Substitutions in a minibinder against a bacterial Hint domain-containing protein

The target was a bacterial Hedgehog/Intein (Hint) domain-containing protein, or possibly one domain of it, and the binder was a helical miniprotein of 71 residues.

Target sequence: MPLQNRVNPFGNLHAVQARGTLLGNRGRLHDADKTIVRAWKTKAWVTCSLEYVDIQRTIFSPDSYSELFFLDEATAFAAGHRPCGSCRNRRYREFKVKWLAANPGLVTGENPSIAAIDRVLHAERTAQSGDKVTFKAAIETLPFGTIIEQDGATFLVGEEELLPWSFYGYSQPPALLPEDGTSVTVLTPASIVRLFQQGFRPEIHETASSASSLHTM

Starting binder: MKEDELNVEEEDTVFSIQAAGLPLSDFKDEKEYAKFVKKIFKKNGIEVKDSFEEFEKKVMKAYDKYLEEYE

The two are predicted to dock like this:
Amino acid sequence: MPLQNRVNPFGNLHAVQARGTLLGNRGRLHDADKTIVRAWKTKAWVTCSLEYVDIQRTIFSPDSYSELFFLDEATAFAAGHRPCGSCRNRRYREFKVKWLAANPGLVTGENPSIAAIDRVLHAERTAQSGDKVTFKAAIETLPFGTIIEQDGATFLVGEEELLPWSFYGYSQPPALLPEDGTSVTVLTPASIVRLFQQGFRPEIHETASSASSLHTM
Amino acid sequence: MKEDELNVEEEDTVFSIQAAGLPLSDFKDEKEYAKFVKKIFKKNGIEVKDSFEEFEKKVMKAYDKYLEEYE
Repeated sequence: MPLQNRVNPFGNLHAVQARGTLLGNRGRLHDADKTIVRAWKTKAWVTCSLEYVDIQRTIFSPDSYSELFFLDEATAFAAGHRPCGSCRNRRYREFKVKWLAANPGLVTGENPSIAAIDRVLHAERTAQSGDKVTFKAAIETLPFGTIIEQDGATFLVGEEELLPWSFYGYSQPPALLPEDGTSVTVLTPASIVRLFQQGFRPEIHETASSASSLHTM
Repeated sequence: MKEDELNVEEEDTVFSIQAAGLPLSDFKDEKEYAKFVKKIFKKNGIEVKDSFEEFEKKVMKAYDKYLEEYE
């Protein structure tokens, strides 16, 4: 059985065979038997490169954080994670600068710490009940890279279509964008949606390119 | 800004090391931890002008702030 450490766009942990392209963590979530016993331990939800696991250690070791795997960066953002300033420093710097520019007034001070941003992200991803925080928006207002839920299915918002999401990628045929004004449930945190609206583009699993190759000339 | 503390960019780097799963307990002592932090600062283009002894104290202050912010 695979470990319960594949993350869907709701931020929920699943035991599936799929391999991710991105590593992350939320602290130590497992017990000595490698059983998940909590949804998160710290309020710093980060993504790292897969090369970061090059350190010689067993996945879910007793004295380490729980290694989480994401299909792609869009999935990780939807789950409420952001780039780590240590192992993904260049992406982290881009993220912080652009997030602050896209979200004026959400944090105080001229040079706020990453902790202030993490507090905003925590409120935007997890309710006090432990449930995923979501919001409704008209489909045409949503930027590329946003992940939504509609009628029990999850989709990546592409340039001209919706791409059905799965742990294995965007392998199903694209769906047409709904009519303007159609209300959808947004899984990507609100401040991250505003970041994407300013032109920040998350990295997308390579299967998205294969799915969109069916367009006519 | 206090001269006995790291600036925001430096502090965020210490926070990021902790969030990346490299806790103080993974190191022999605080001196070895601070040496590692200094290497990451250098990799990230952050110049360390303090003596190592002064730097270590600032790093440990930032580490304590991490515990307060994220625990």

The site combined helices and loops. Binder helix 1 ran from target Asn111, past Tyr92, Lys96 and the Gly85 loop, to Asn25 and Tyr52. Helix 2 met target Asn89, and helix 3 ended against target Ala115 and its neighbours. Nothing was measured in a lab: the structures were computed, and each effect was judged from the predicted interface. Each trial modified the best design so far, called the parent sequence.

1. E56K reversed the charge of Glu56 in binder helix 3, which had no consistent contact with the target. The variant was predicted to lose much of its affinity. It could not be placed reliably on the target, and the contacts offered no explanation.

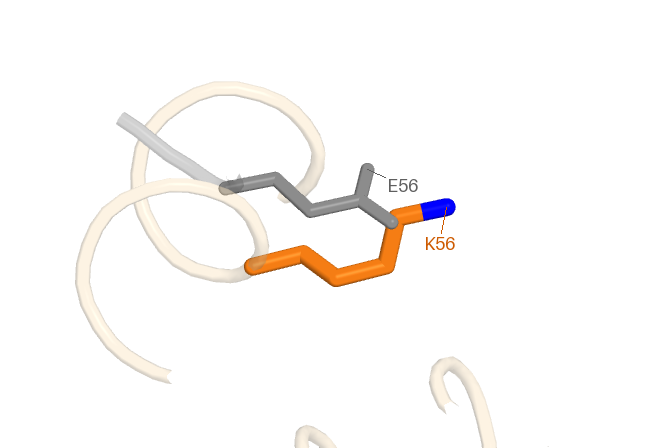
E56K, with no target residue near enough to draw; close-ups show the old side chain in gray, the new in orange and target residues in blue. Dashes in these pictures mark polar contacts in a single prediction; the text counts only contacts that most of the models share.

2. E69D shortened Glu69 in helix 3, which rested on target Ala115 and formed a salt bridge with Arg119. In the parent sequence, it left predicted binding about where it was and was not kept. Asp69 retained the packing without the salt bridge, suggesting that this ion pair contributed little.

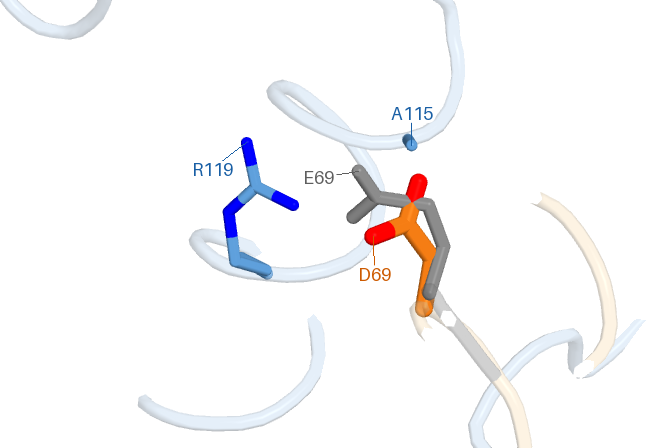
E69D with target Ala115 and Arg119.

3. V8S and E69D changed Val8 in helix 1, which lay against target Asn111, and Glu69, which contacted target Ala115 and Arg119. With both in place, the modelled binder underperformed the parent sequence. Ser8 added a hydrogen bond to the target's Asn111 backbone, but the Arg119 salt bridge disappeared and binder Asp12 left target Ser113. Since E69D alone was neutral, V8S or the pairing probably caused the loss.

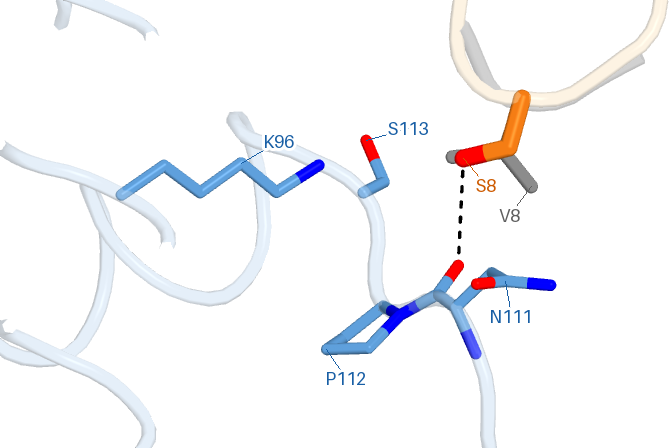
V8S with target Lys96, Asn111, Pro112 and Ser113.

4. S16D was combined with E56K. Ser16 in helix 1 sat against target Gly85 and Ser86, hydrogen bonding to the Gly85 backbone, while binder Glu56 lay outside the interface. The variant was predicted to gain a great deal of affinity and became the parent sequence, carrying both substitutions. Asp16 kept the hydrogen bond, reached target Cys84 and formed a salt bridge with Arg82. Binder Thr13 also bonded to target Gly85, although contacts with target Arg93 were lost. Lys56 found no partner and had been harmful alone, so the gain probably came from Asp16 pairing its carboxylate with the arginine.

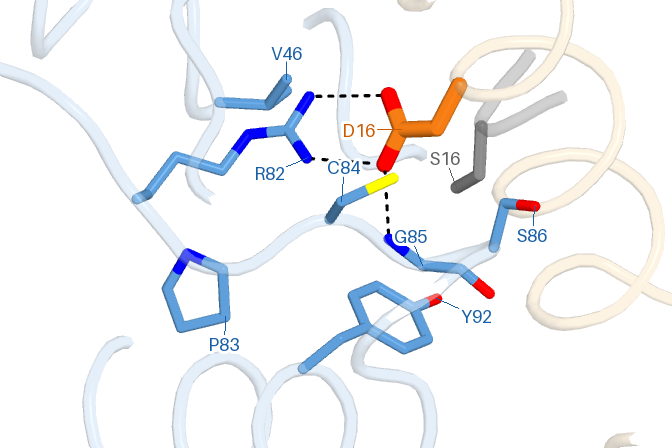
S16D with target Arg82, Cys84, Gly85 and Ser86.

5. D16W and L22Q replaced Asp16, the partner of target Arg82, and Leu22, a binder loop residue that grazed target Tyr52 and Arg57. Together they shifted predicted binding sharply for the worse. No dependable binding mode emerged. Exchanging a small anion for a bulky indole was a plausible cause, but neither substitution was tested alone.

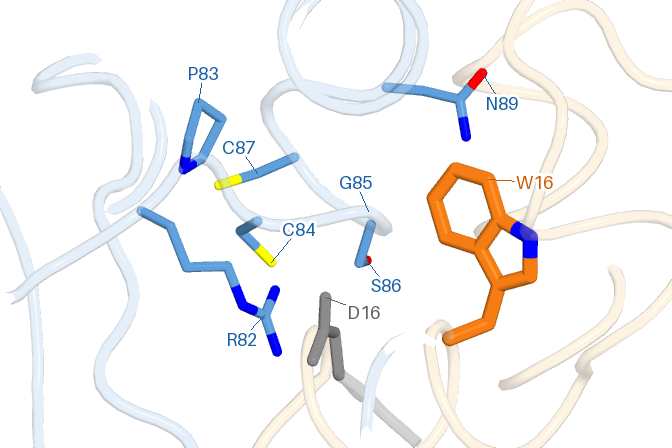
D16W, with the variant laid onto the earlier design's pose, beside target Arg82 through Cys87 and Asn89.

6. Y66D put an acid in place of Tyr66 in helix 3, which only brushed target Thr42. The binder was predicted to underperform the parent sequence. Asp66 made no lasting contact, and binder Glu69 came away from target Ala115 and Arg119, although helix 1 gained contacts. The ring may have helped to position the end of helix 3.

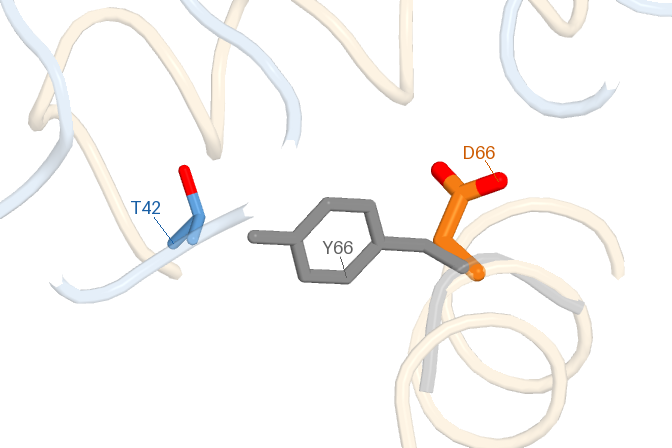
Y66D with target Thr42.

7. Y33F removed the hydroxyl from Tyr33 in helix 2, which had no regular partner on the target. The variant was predicted to keep the affinity of the parent sequence and was not retained. Phe33 also stayed out of the interface, so the hydroxyl seemed dispensable.

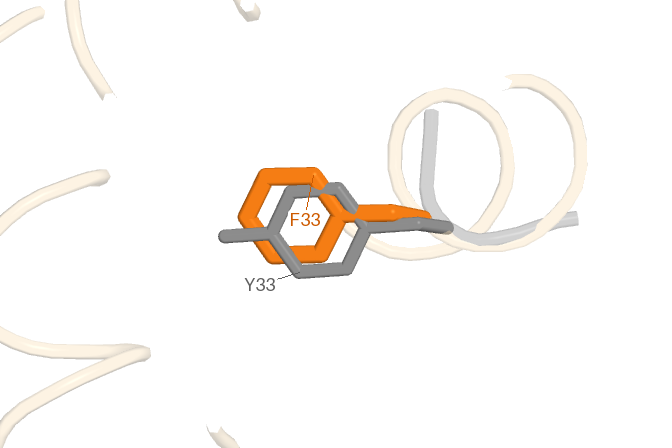
Y33F, with no target residue near enough to draw.

8. A20E lengthened Ala20 in helix 1, which lightly touched target Asn25, Arg57 and Tyr65. It left computed binding essentially unchanged and was not carried forward. Glu20 lay against target Cys84 and Cys87 and hydrogen bonded to Ser86, while binder Ile40 lost its contact with that serine. The gains and the loss may have cancelled.

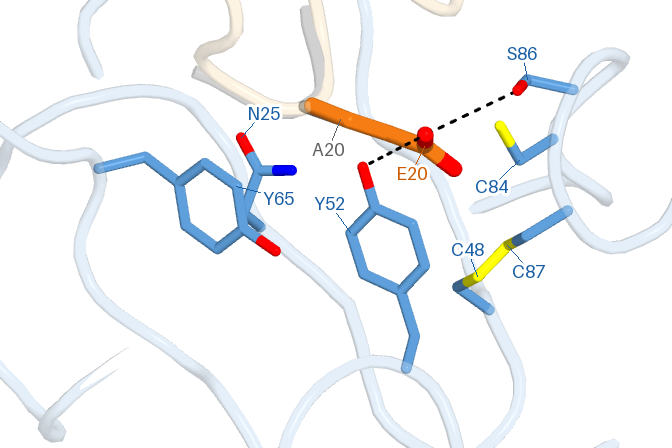
A20E with target Asn25, Tyr65, Cys84, Ser86 and Cys87.

9. D12A truncated Asp12 in helix 1, which formed a salt bridge with target Lys96 and hydrogen bonds with Tyr92 and the Ile114 backbone. With alanine there, the modelled binder fell short of the parent sequence. Ala12 still touched target Tyr92 and Ile114, and binder Glu9 took up target Lys96, but neither apparently made up for the carboxylate's polar network.

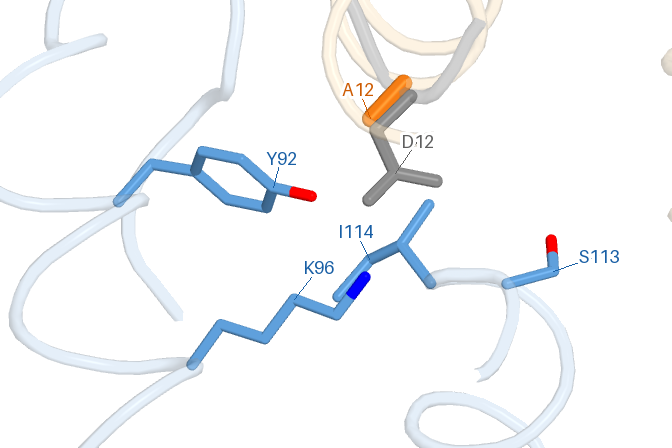
D12A with target Tyr92, Lys96, Ser113 and Ile114.

10. D26V and Y33F changed binder Asp26, a loop residue that skimmed target Asp63, and binder Tyr33, outside the interface. The variant was predicted to hold roughly the same affinity, and neither substitution was kept. Neither new side chain engaged the target, and any repulsion between the aspartates had probably been negligible.

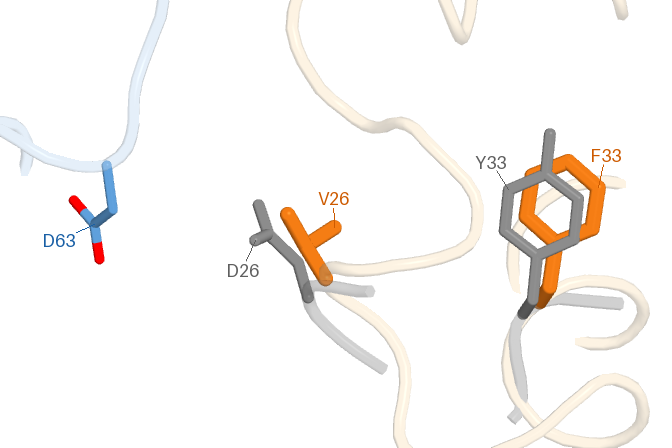
D26V and Y33F with target Asp63.

11. L22F introduced a ring at Leu22, in the loop after helix 1, where the leucine scarcely reached target Tyr52 and Arg57. It shifted predicted binding favorably and joined the parent sequence. Phe22 settled against target Tyr52, binder Ala19 met target Val46, and the backbone of binder Gly21 hydrogen bonded to target Arg57. The broader aromatic surface probably seated this end of the binder more snugly.

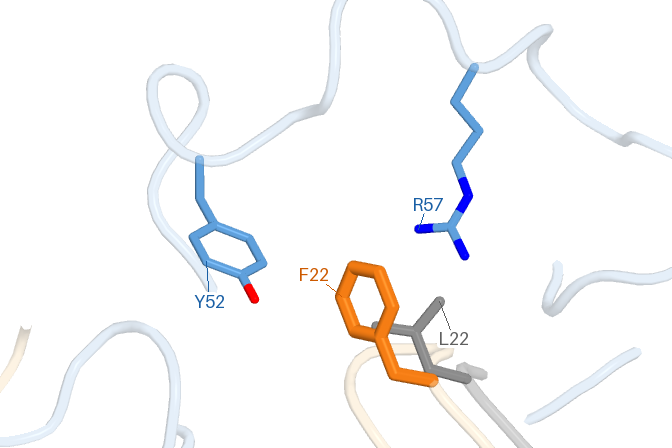
L22F with target Tyr52 and Arg57.

12. Y70N replaced Tyr70 in helix 3, which nestled among target Lys43, Ala44, Ala115 and Asp118 and hydrogen bonded to that aspartate. The binder was expected to bind less well than the parent sequence. Asn70 had no persistent contact, presumably being too short to fill the space the ring had occupied.

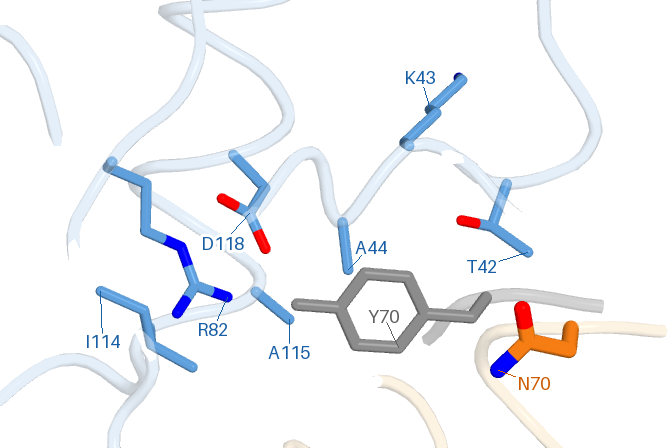
Y70N with target Lys43, Ala44, Ala115 and Asp118.

13. A20T put a branched side chain at binder Ala20, then in glancing contact with target Asn25, Tyr52, Arg57, Tyr65 and Cys84. The variant was predicted to keep about the same affinity and was set aside. Thr20 took over target Val46 from binder Ala19, while backbone hydrogen bonds to target Asn25 and Arg57 were lost. As with glutamate here, new contacts seemed merely to replace old ones.

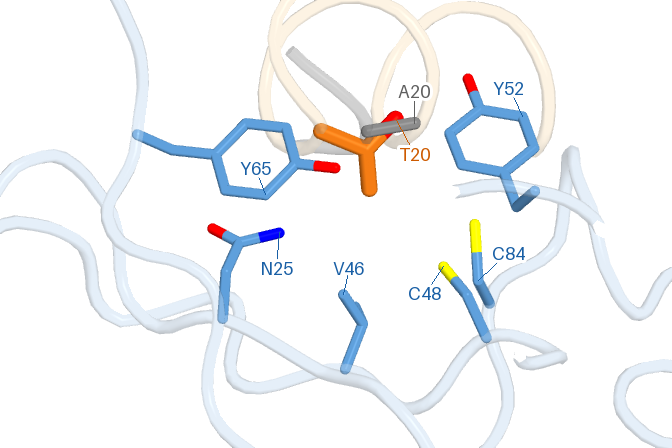
A20T with target Asn25, Val46, Tyr52, Tyr65 and Cys84.

14. I40L and N44T altered helix 2, where Ile40 leaned on target Ser86, and binder Asn44 bonded to that serine's backbone and touched target Asn89. The pair shifted predicted binding unfavorably. Leu40 made only marginal contact, and Thr44 kept the packing but lost the hydrogen bond. A looser hold on target Ser86 was the likely cause, though the two effects could not be separated.

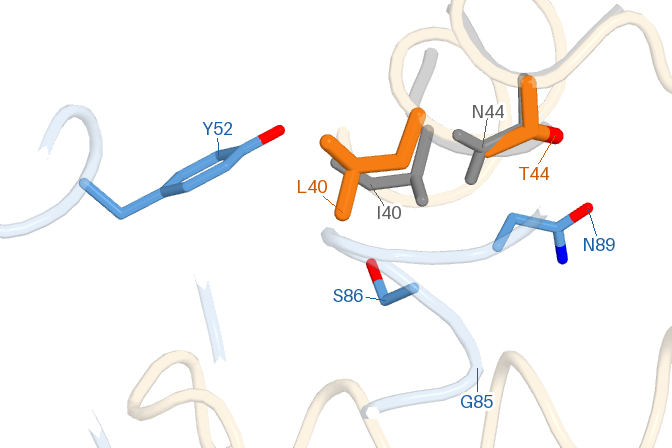
N44T and I40L with target Tyr52, Gly85, Ser86 and Asn89.

15. D12Y and I46Y placed tyrosines at binder Asp12, bonded to target Tyr92, Lys96 and Ile114, and at binder Ile46, a loop residue just within reach of target Asn89 and Arg93. With both in place, the modelled binder fell far behind the parent sequence. Its position on the target became uncertain. Losing the carboxylate probably hurt, as in D12A, and bulk at either position may have added to the cost.

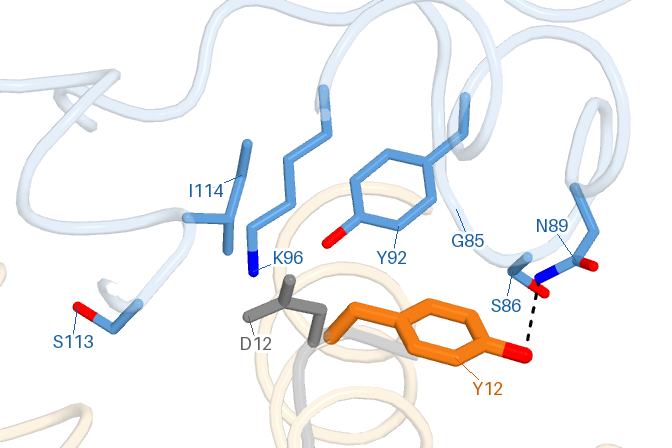
D12Y with target Tyr92, Lys96, Ser113 and Ile114.

16. T13Y enlarged Thr13 in helix 1, which hydrogen bonded to the target's Gly85 backbone and to Asn89. The variant was predicted to suffer a large loss of affinity. Tyr13 spread over target Gly85, Ser86 and Asn89, keeping the Asn89 bond but not the backbone one, and binder Asn44 lost its hold on target Ser86 and Asn89. The ring seemed to crowd out helix 2.

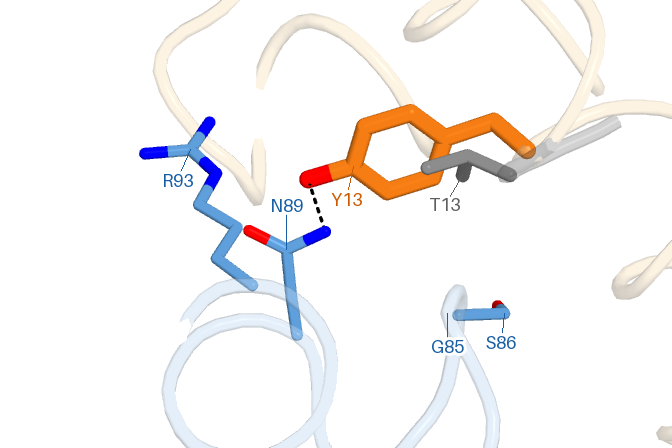
T13Y with target Gly85, Ser86, Asn89 and Arg93.

17. D12V put a branched hydrocarbon in place of binder Asp12, the polar partner of target Tyr92, Lys96 and Ile114. It shifted predicted binding strongly for the worse. Val12 made no stable contact, binder Phe15 left target Ala115, and binder Gly21 lost its bond to target Arg57. Like alanine and tyrosine, valine lacked the charge, and its branching may also have suited the helix and site poorly.

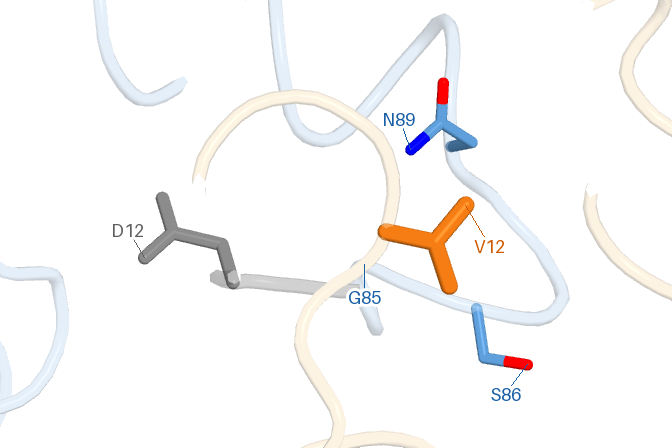
D12V, with the old binder laid onto the new pose, beside target Gly85, Ser86 and Asn89.

The best design came from trial 11 and carried S16D, L22F and E56K. Its interface was modelled with confidence, and it was predicted to bind far better than the starting binder.

Final binder: MKEDELNVEEEDTVFDIQAAGFPLSDFKDEKEYAKFVKKIFKKNGIEVKDSFEEFKKKVMKAYDKYLEEYE

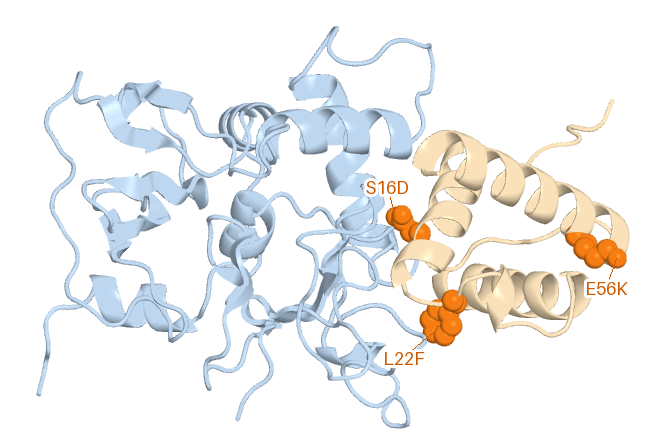
The whole final complex, with the target pale blue, the binder pale orange and the side chains that differ from the start as orange spheres.

The predictions favored short acidic side chains on binder helix 1, where they could combine a salt bridge with a hydrogen bond to the target's backbone: Asp12 at target Lys96 and Ile114, and Asp16 at target Arg82 and Gly85. Between them, the small polar Thr13 appeared to leave room for binder Ile40 and Asn44 to hold target Ser86. Aromatic rings were favored farther out, with binder Phe22 on target Tyr52, binder Tyr70 by target Ala115 and Asp118, and binder Tyr66 perhaps in support.

Binder positions 20, 26, 33 and 69 tolerated the substitutions tried without predicted benefit, and Lys56 was carried along with no sign of helping by itself. The predictions argued against removing either key carboxylate, putting bulky rings in the middle of helix 1, or exchanging the helix 3 tyrosines at 66 and 70 for small polar residues.